Editing a two-helix minibinder against CMSS1

A leucine on a helix of the target, just past a short loop, offers a hydrophobic handhold in a largely polar site. The target is protein CMSS1 from Solanaceae, possibly a single domain of it, and the binder is a 66-residue minibinder with two helices. Structures and outcomes here are all computed, and no experiment backs them.

Target sequence: MGSGKEKKEKKALHLGPNKVKRKKQNLKKTKINSKSNENAKTKTKSKIKNSENSMVSFPTAAEQLKYFHEQYQSANRVQLSSLELESFTETCMLELNPDQAQSSSPLADHMKVAFGPSWKGSLCEKELDGKIDPGHPSLLVISLSALRSLDLLRELRPLTSECRAAKLFSKHMKVEEQASSLKNRVNIASGTPSRIKKLIDMEVLGLSRLAVIVLDMKADAKGYSLLTLPQVRDEFWDLYRNYFHQRVLEGALRICLYGEIPANIKRKKSIEDE

Starting binder: SEAADRAMIRQFQKDIASIQRQVREAAAGGSKGSRIAYDLNRWRLRSMQGRYRRFLADVARRRAQQ

That leucine is the target's Leu83. The loop before it runs from Arg77 to Ser81, and a helical stretch bearing Arg241, His245 and Gln246 lies alongside. Each round edits the template, meaning the best design so far, and is compared with it. Edited positions always belong to the binder.

Round 1 changes Gln22 to Glu and Ser47 to Asn. Gln22, on the first helix, rests against target Gln79 and hydrogen-bonds to its backbone; Ser47, on the second, has no lasting contact. The pair is predicted to disfavor complex formation, and strongly. Glu22 only grazes target Val78, Asn47 grazes His245, and binder Asp15 loses its bond to the Ser82 backbone, though bonds form elsewhere. Glutamate lacks glutamine's hydrogen-bond donor, which could explain the lost hold on Gln79, but the edits cannot be separated.

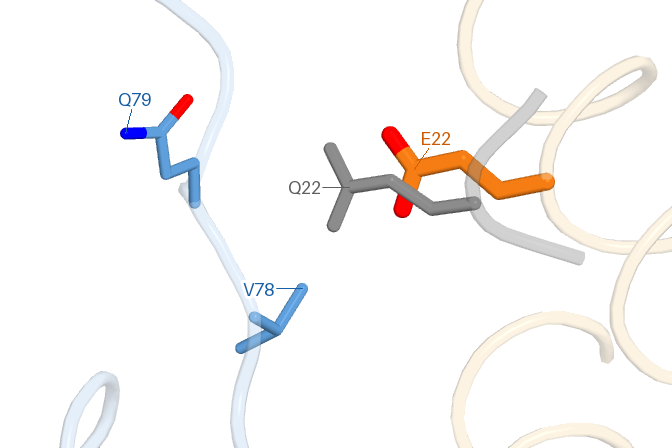
Gln22 to Glu near target Val78 and Gln79, with the old side chain gray, the new one orange and target residues blue. In every panel, a dashed line is a polar contact in that particular model; some don't hold up in repeat predictions, and the text doesn't count them.

Round 2 changes Gln11 to Leu and Gly33 to Ser. Gln11 lies against target Leu83, and Gly33, on the second helix, brushes Arg77. After these edits, the binder is predicted to bind more loosely. Leu11 keeps the Leu83 contact and Ser33 gains a hydrogen bond to Arg77, so the contacts do not explain the decline.

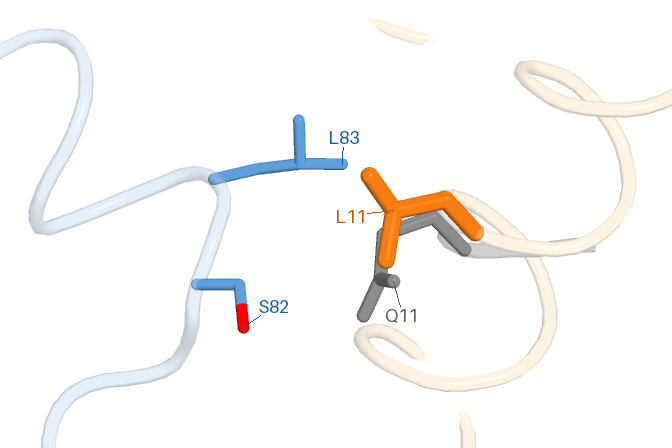
Gln11 to Leu beside target Ser82 and Leu83.

Round 3 changes Arg44 to Gly and Arg51 to Lys, both on the second helix. Arg44 leans on target Val78, hydrogen-bonds to the Gln79 backbone and forms a salt bridge with Glu84. Arg51 covers Leu83 and bonds to its backbone. This variant is expected to bind far less tightly than the template. No reliable placement on the target emerges. Glycine can replace none of Arg44's interactions and tends to destabilize helices, making it the likelier cause.

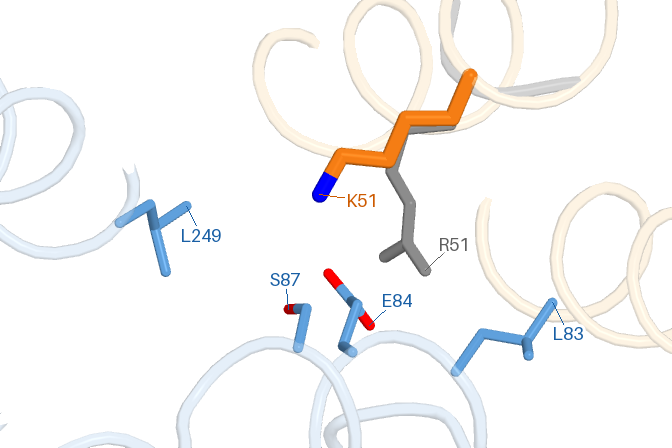
Arg51 to Lys, overlaid on the template's pose, with target Leu83, Glu84, Ser87 and Leu249.

Round 4 changes Ala17 to Pro on the first helix, where the alanine makes no regular contact with the target. It would seem that the edit leaves predicted affinity lower. Proline makes no contact either, but it lacks a backbone NH and probably strains the helix carrying Asp15 and Gln22.

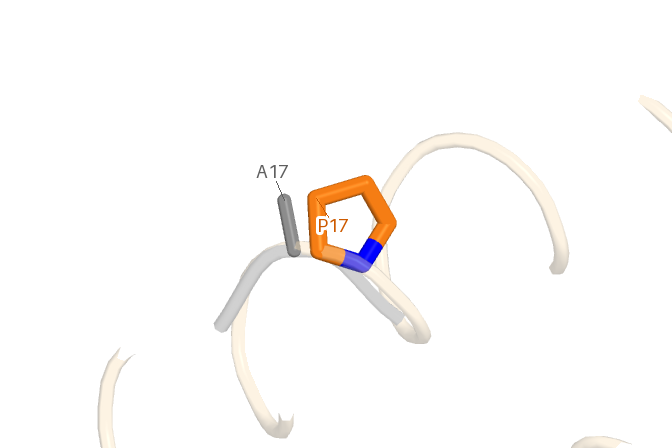
Ala17 to Pro, with no target residue near enough to draw.

Round 5 changes Phe12 to Ala on the first helix, where the ring sits against target Leu83. As modelled, the edit disfavors complex formation by a wide margin. Ala12 scarcely reaches Leu83, and binder Met8 settles against the leucine instead. Lost hydrophobic cover is a plausible cost, at least in this template.

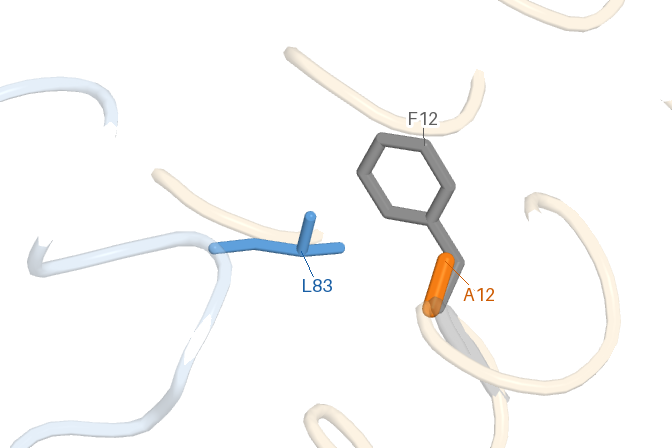
Phe12 to Ala beside target Leu83, with the old binder overlaid on the new pose.

Round 6 changes Ser31 to Asn in the binder's loop and Ala37 to Ser on the second helix. Both lightly touch target Arg77, and Ala37 also brushes Asn76. After these edits, the binder is expected to bind about as before. Asn31 stays marginal, while Ser37 bonds to the Arg77 backbone. An exposed hydrogen bond may gain little over one to water. The template stays.

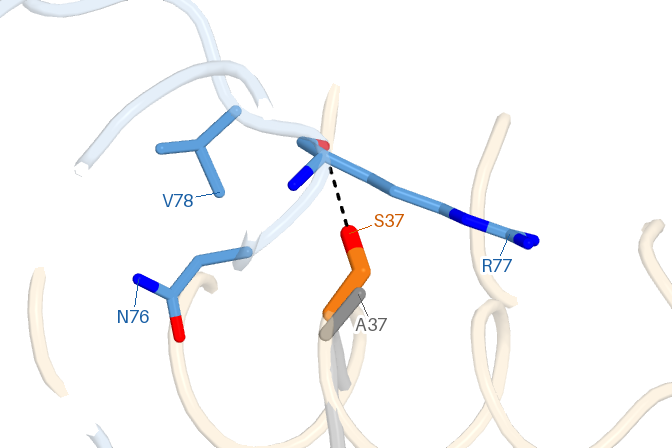
Ala37 to Ser near target Asn76, Arg77 and Val78.

Round 7 changes Gln11 to Glu and Asp15 to Gln. Gln11 touches target Leu83. Asp15, a turn further along, nestles against Ser81 and Leu83, bonding to Ser81 and to the backbone of Ser82 and Leu83. The variant is predicted to bind much less tightly than the template. Its position on the target becomes uncertain. A short carboxylate suits the exposed backbone NH groups at the start of a helix, and a longer, neutral glutamine may fit poorly, though Glu11 could contribute too.

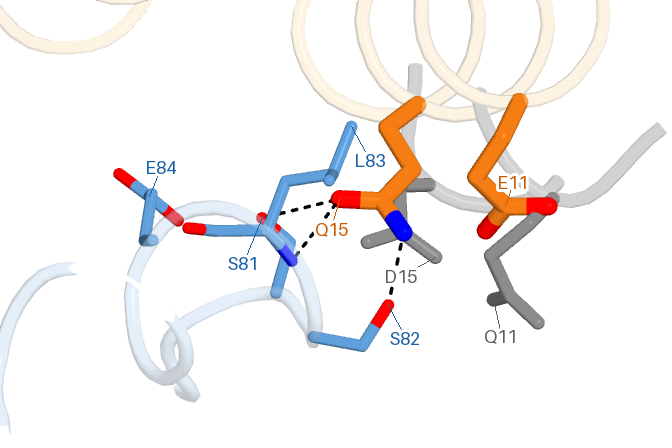
Asp15 to Gln and Gln11 to Glu, with target Ser81 through Glu84.

Round 8 changes Arg51 to Lys alone, at the position bonded to the backbone of target Leu83. It would seem that predicted affinity stays where it was. Lys51 leaves Leu83 and just reaches Ser87, while binder Trp43 gains contact with Gln246. Arg51's bond appears dispensable, which points to Gly44 as the main problem in round 3. The template keeps arginine.

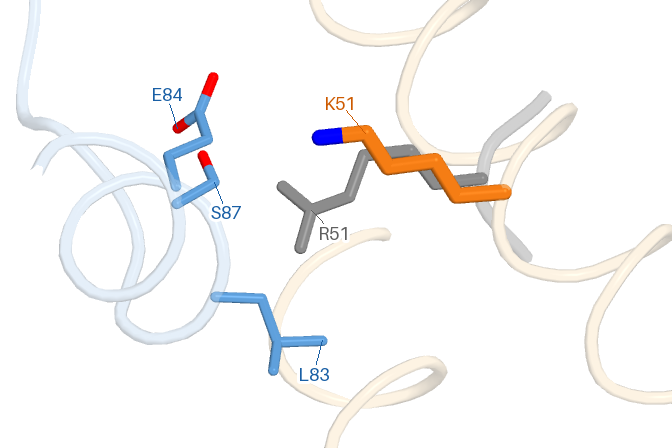
Arg51 to Lys near target Leu83, Glu84 and Ser87.

Round 9 changes Ser34 to Lys and Arg44 to Glu. Ser34, on the second helix, skims target Arg77, and Arg44 engages Val78, Gln79 and Glu84. The pair is predicted to weigh heavily against complex formation. No convincing arrangement of binder and target appears. Glu44 would face the like-charged Glu84, and Lys34 would sit near Arg77, so either could repel; round 3 adds to the suspicion on position 44.

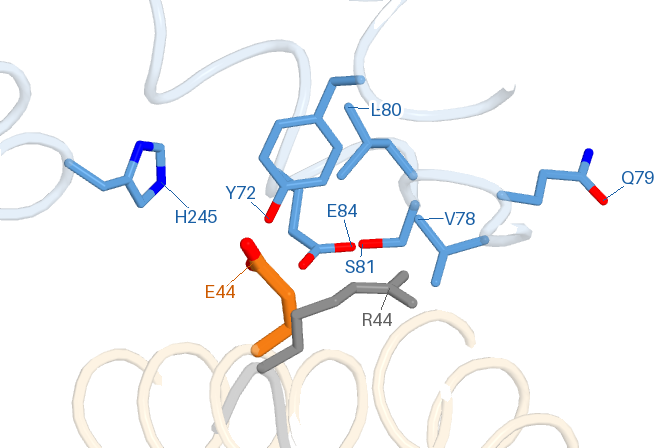
Arg44 to Glu, overlaid on the template's pose, with target residues including Val78, Gln79 and Glu84.

Round 10 changes Ser18 to Met on the first helix, where the serine has no settled partner on the target. After this edit, the binder is predicted to bind tighter. Met18 lies across target Gln79 and Ser81, so its length probably lets it cover loop surface beyond serine's reach. This design becomes the template.

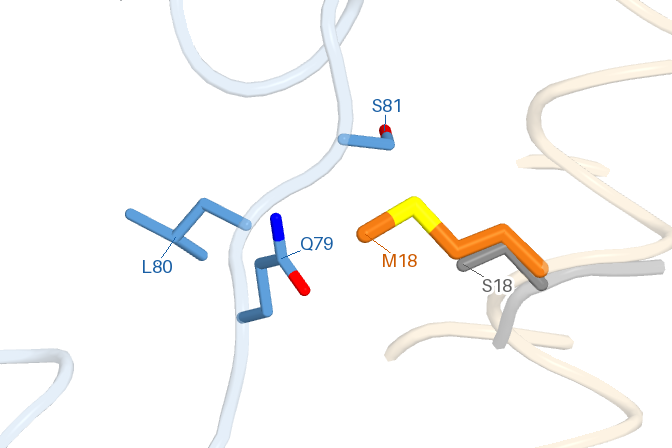
Ser18 to Met beside target Gln79, Leu80 and Ser81.

Round 11 changes Ser47 to Lys and Asp58 to Glu, two second-helix positions without stable target contacts. The variant is expected to bind more tightly than the template. Lys47 just reaches target Gln246, binder Trp43 now presses against that glutamine, and Glu58 stays clear. The added contact may help, as may the better helix-forming tendency of both new residues. Both edits are carried forward.

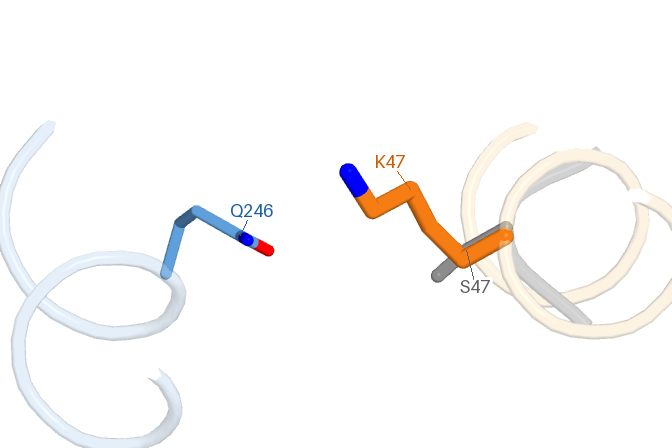
Ser47 to Lys near target Gln246.

Round 12 changes Met18 to Gln, where the methionine spans target Gln79 and Ser81. It would seem that the edit leaves expected affinity about level. Gln18 keeps only the Ser81 contact, suggesting that reach matters more here than hydrophobicity. Met18 stays in the template.

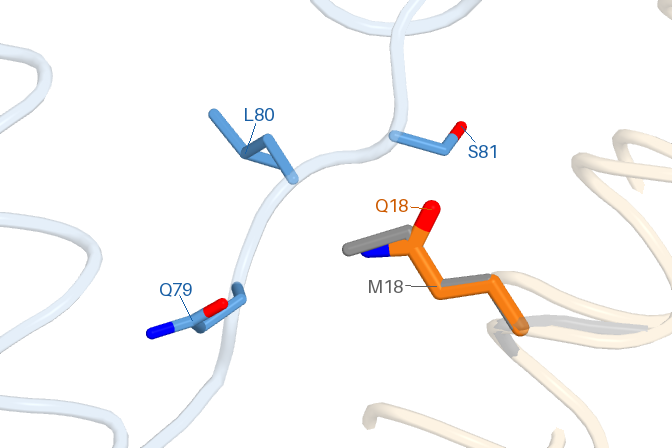
Met18 to Gln near target Gln79, Leu80 and Ser81, with the old binder overlaid on the new pose.

Round 13 changes Phe12 to Trp and Leu40 to Ile. Phe12 meets target Leu83, while Leu40, on the second helix, sits among Asn76, Val78 and Arg241. As computed, the pair sharply disfavors complex formation. Trp12 still meets Leu83, but Ile40 loses Val78. Binder Trp43 parts from Gln246 and Arg51 loses its backbone bond, although Met48 gains Glu84. Either the larger ring or isoleucine's branch near the backbone could disturb the fit.

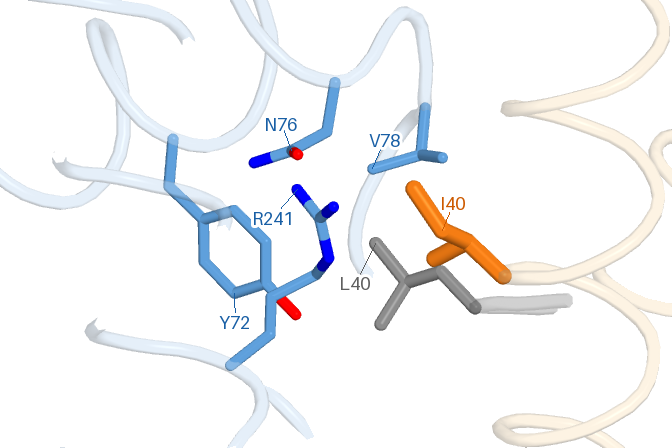
Leu40 to Ile among target Tyr72, Asn76, Val78 and Arg241.

Round 14 changes Lys47 to Asn, where the lysine lightly touches target Gln246. After this edit, the binder is expected to bind more loosely. Asn47 grazes Gln246 and Leu249, and binder Gln22 no longer rests against Gln79. Lysine's length, charge or helix preference may therefore matter, although its direct contact is faint.

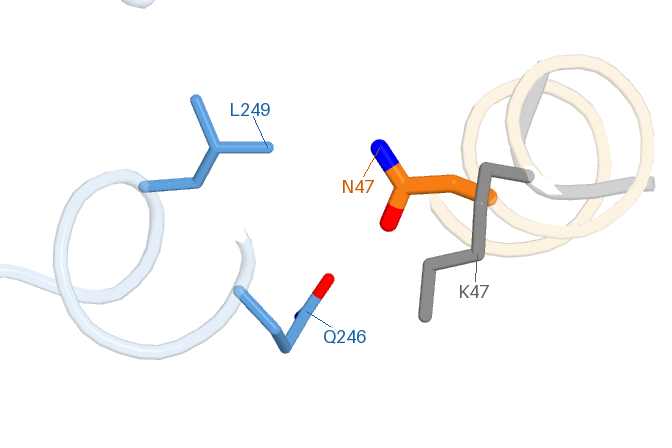
Lys47 to Asn near target Gln246 and Leu249.

Round 15 changes Met18 to Phe and Lys47 to Gly. Met18 covers target Gln79 and Ser81, and Lys47 skims Gln246. The variant is predicted to bind less tightly than the template. Phe18 keeps both contacts and binder Ile19 gains Ser81, but Gly47 holds nothing and Trp43 loses Gln246. Removing lysine is the likelier cause given round 14, though Phe18 is not tested alone.

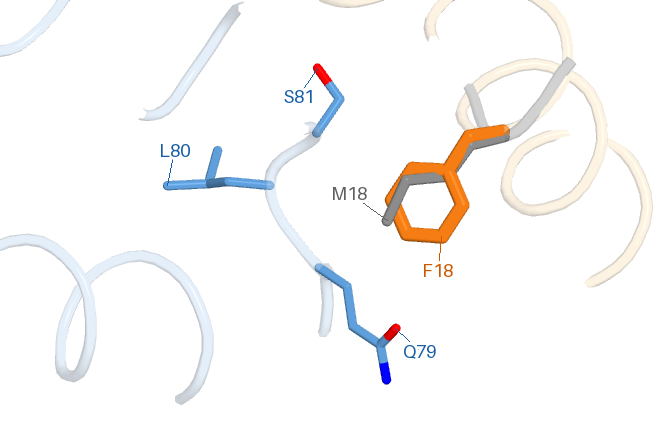
Met18 to Phe beside target Gln79, Leu80 and Ser81.

Round 16 changes Asn41 to Leu on the second helix, where the asparagine only brushes target Val78. It would seem that the edit leaves predicted affinity far lower. Leu41 sits more fully against Val78, which looks favorable and does not account for the result. Perhaps the added bulk crowds neighboring Leu40 and Arg44.

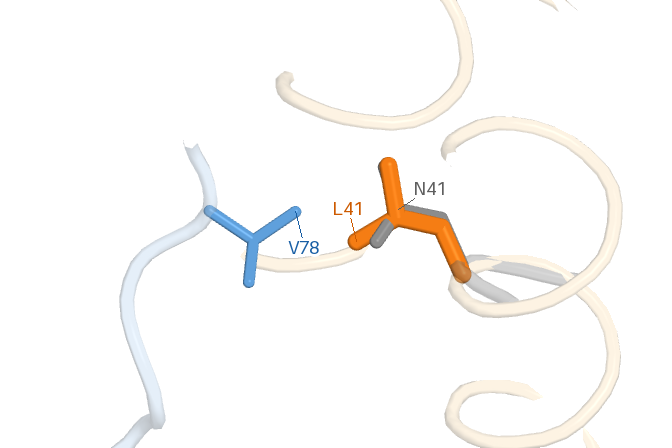
Asn41 to Leu beside target Val78, with the old binder overlaid on the new pose.

Round 17 changes Phe12 to Ala again, now in the template carrying Met18, Lys47 and Glu58, with the ring still against target Leu83. The edit is predicted to leave complex formation largely unaffected. As in round 5, Ala12 hardly touches Leu83 and binder Met8 steps in; this time Arg51 also bonds to Ser87, while Trp43 loses Gln246. The intervening edits may have made the interface less dependent on the ring. The template keeps Phe12.

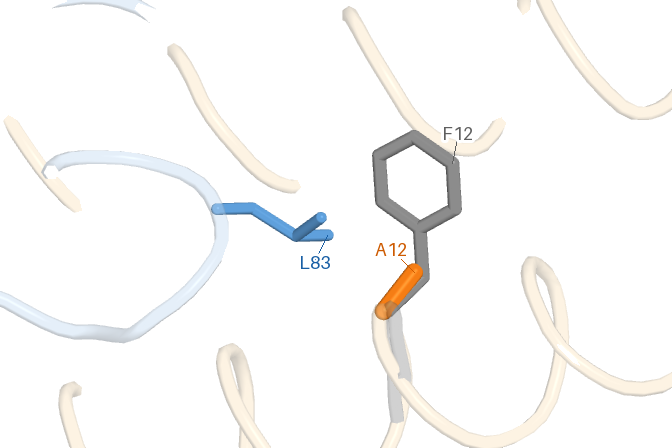
Phe12 to Ala next to target Leu83, with the old binder overlaid on the new pose.

Round 18 changes Met8 to Leu and Asn41 to Ser. Met8, on the first helix, grazes target Leu83, and Asn41 grazes Val78. After these edits, the binder is expected to bind tighter. Both contacts remain light, but binder Ile36 now meets Arg241, Ala37 meets Arg77 and Leu40 reaches Tyr72. A smaller residue at 41 may let the second helix settle closer, consistent with round 16, though Leu8 may share the credit. Both edits are kept.

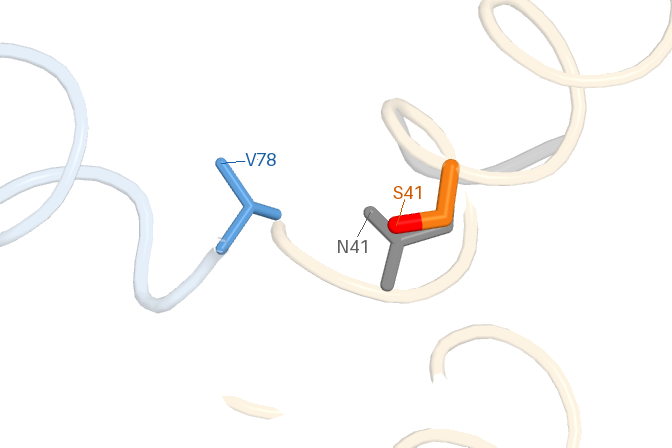
Asn41 to Ser beside target Val78.

This design is the best overall, carrying Leu8, Met18, Ser41, Lys47 and Glu58. It is predicted to bind far better than the starting binder, with a confidently modelled interface.

Final binder: SEAADRALIRQFQKDIAMIQRQVREAAAGGSKGSRIAYDLSRWRLRKMQGRYRRFLAEVARRRAQQ

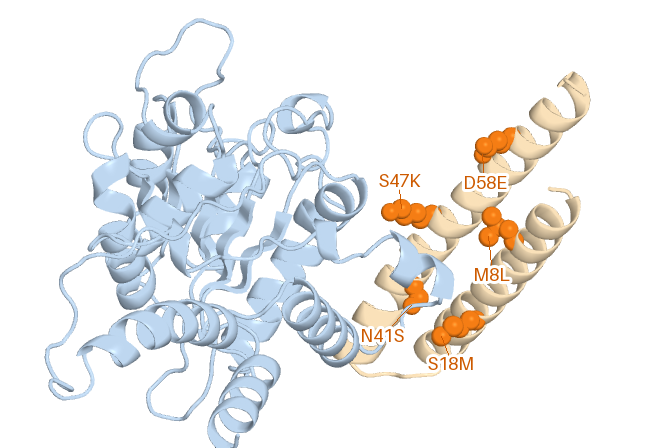
The final complex, with the target pale blue, the binder pale orange and side chains that differ from the start as orange spheres.

The predictions favor a binder that surrounds target Leu83 and holds the loop before it with polar groups. Binder Asp15 supplies a short acid for Ser81 and the adjoining backbone, Gln22 a neutral amide for the Gln79 backbone, and Arg44 a long positive side chain that links the loop to Glu84. Every variant altering one of these three fares far worse, though each carries a second edit. Gln11, Phe12, Met48 and Arg51 enclose Leu83; lysine can stand in at 51, and the need for Phe12 depends on the rest of the design.

Around that core, the predictions favor a long side chain such as Met or Gln at 18, leucine at 40 against Tyr72, Asn76 and Val78, and a small polar residue at 41. Trp43 rests on His245, and Lys47 hydrogen-bonds to Gln246 in the final model. The predictions argue against proline within the first helix, glycine or an acid at 44, leucine at 41 and asparagine at 47. Extra hydrogen bonds to target Arg77 bring no predicted gain in the variants that introduce them at 33 or 37, so an added contact is not enough reason to keep an edit.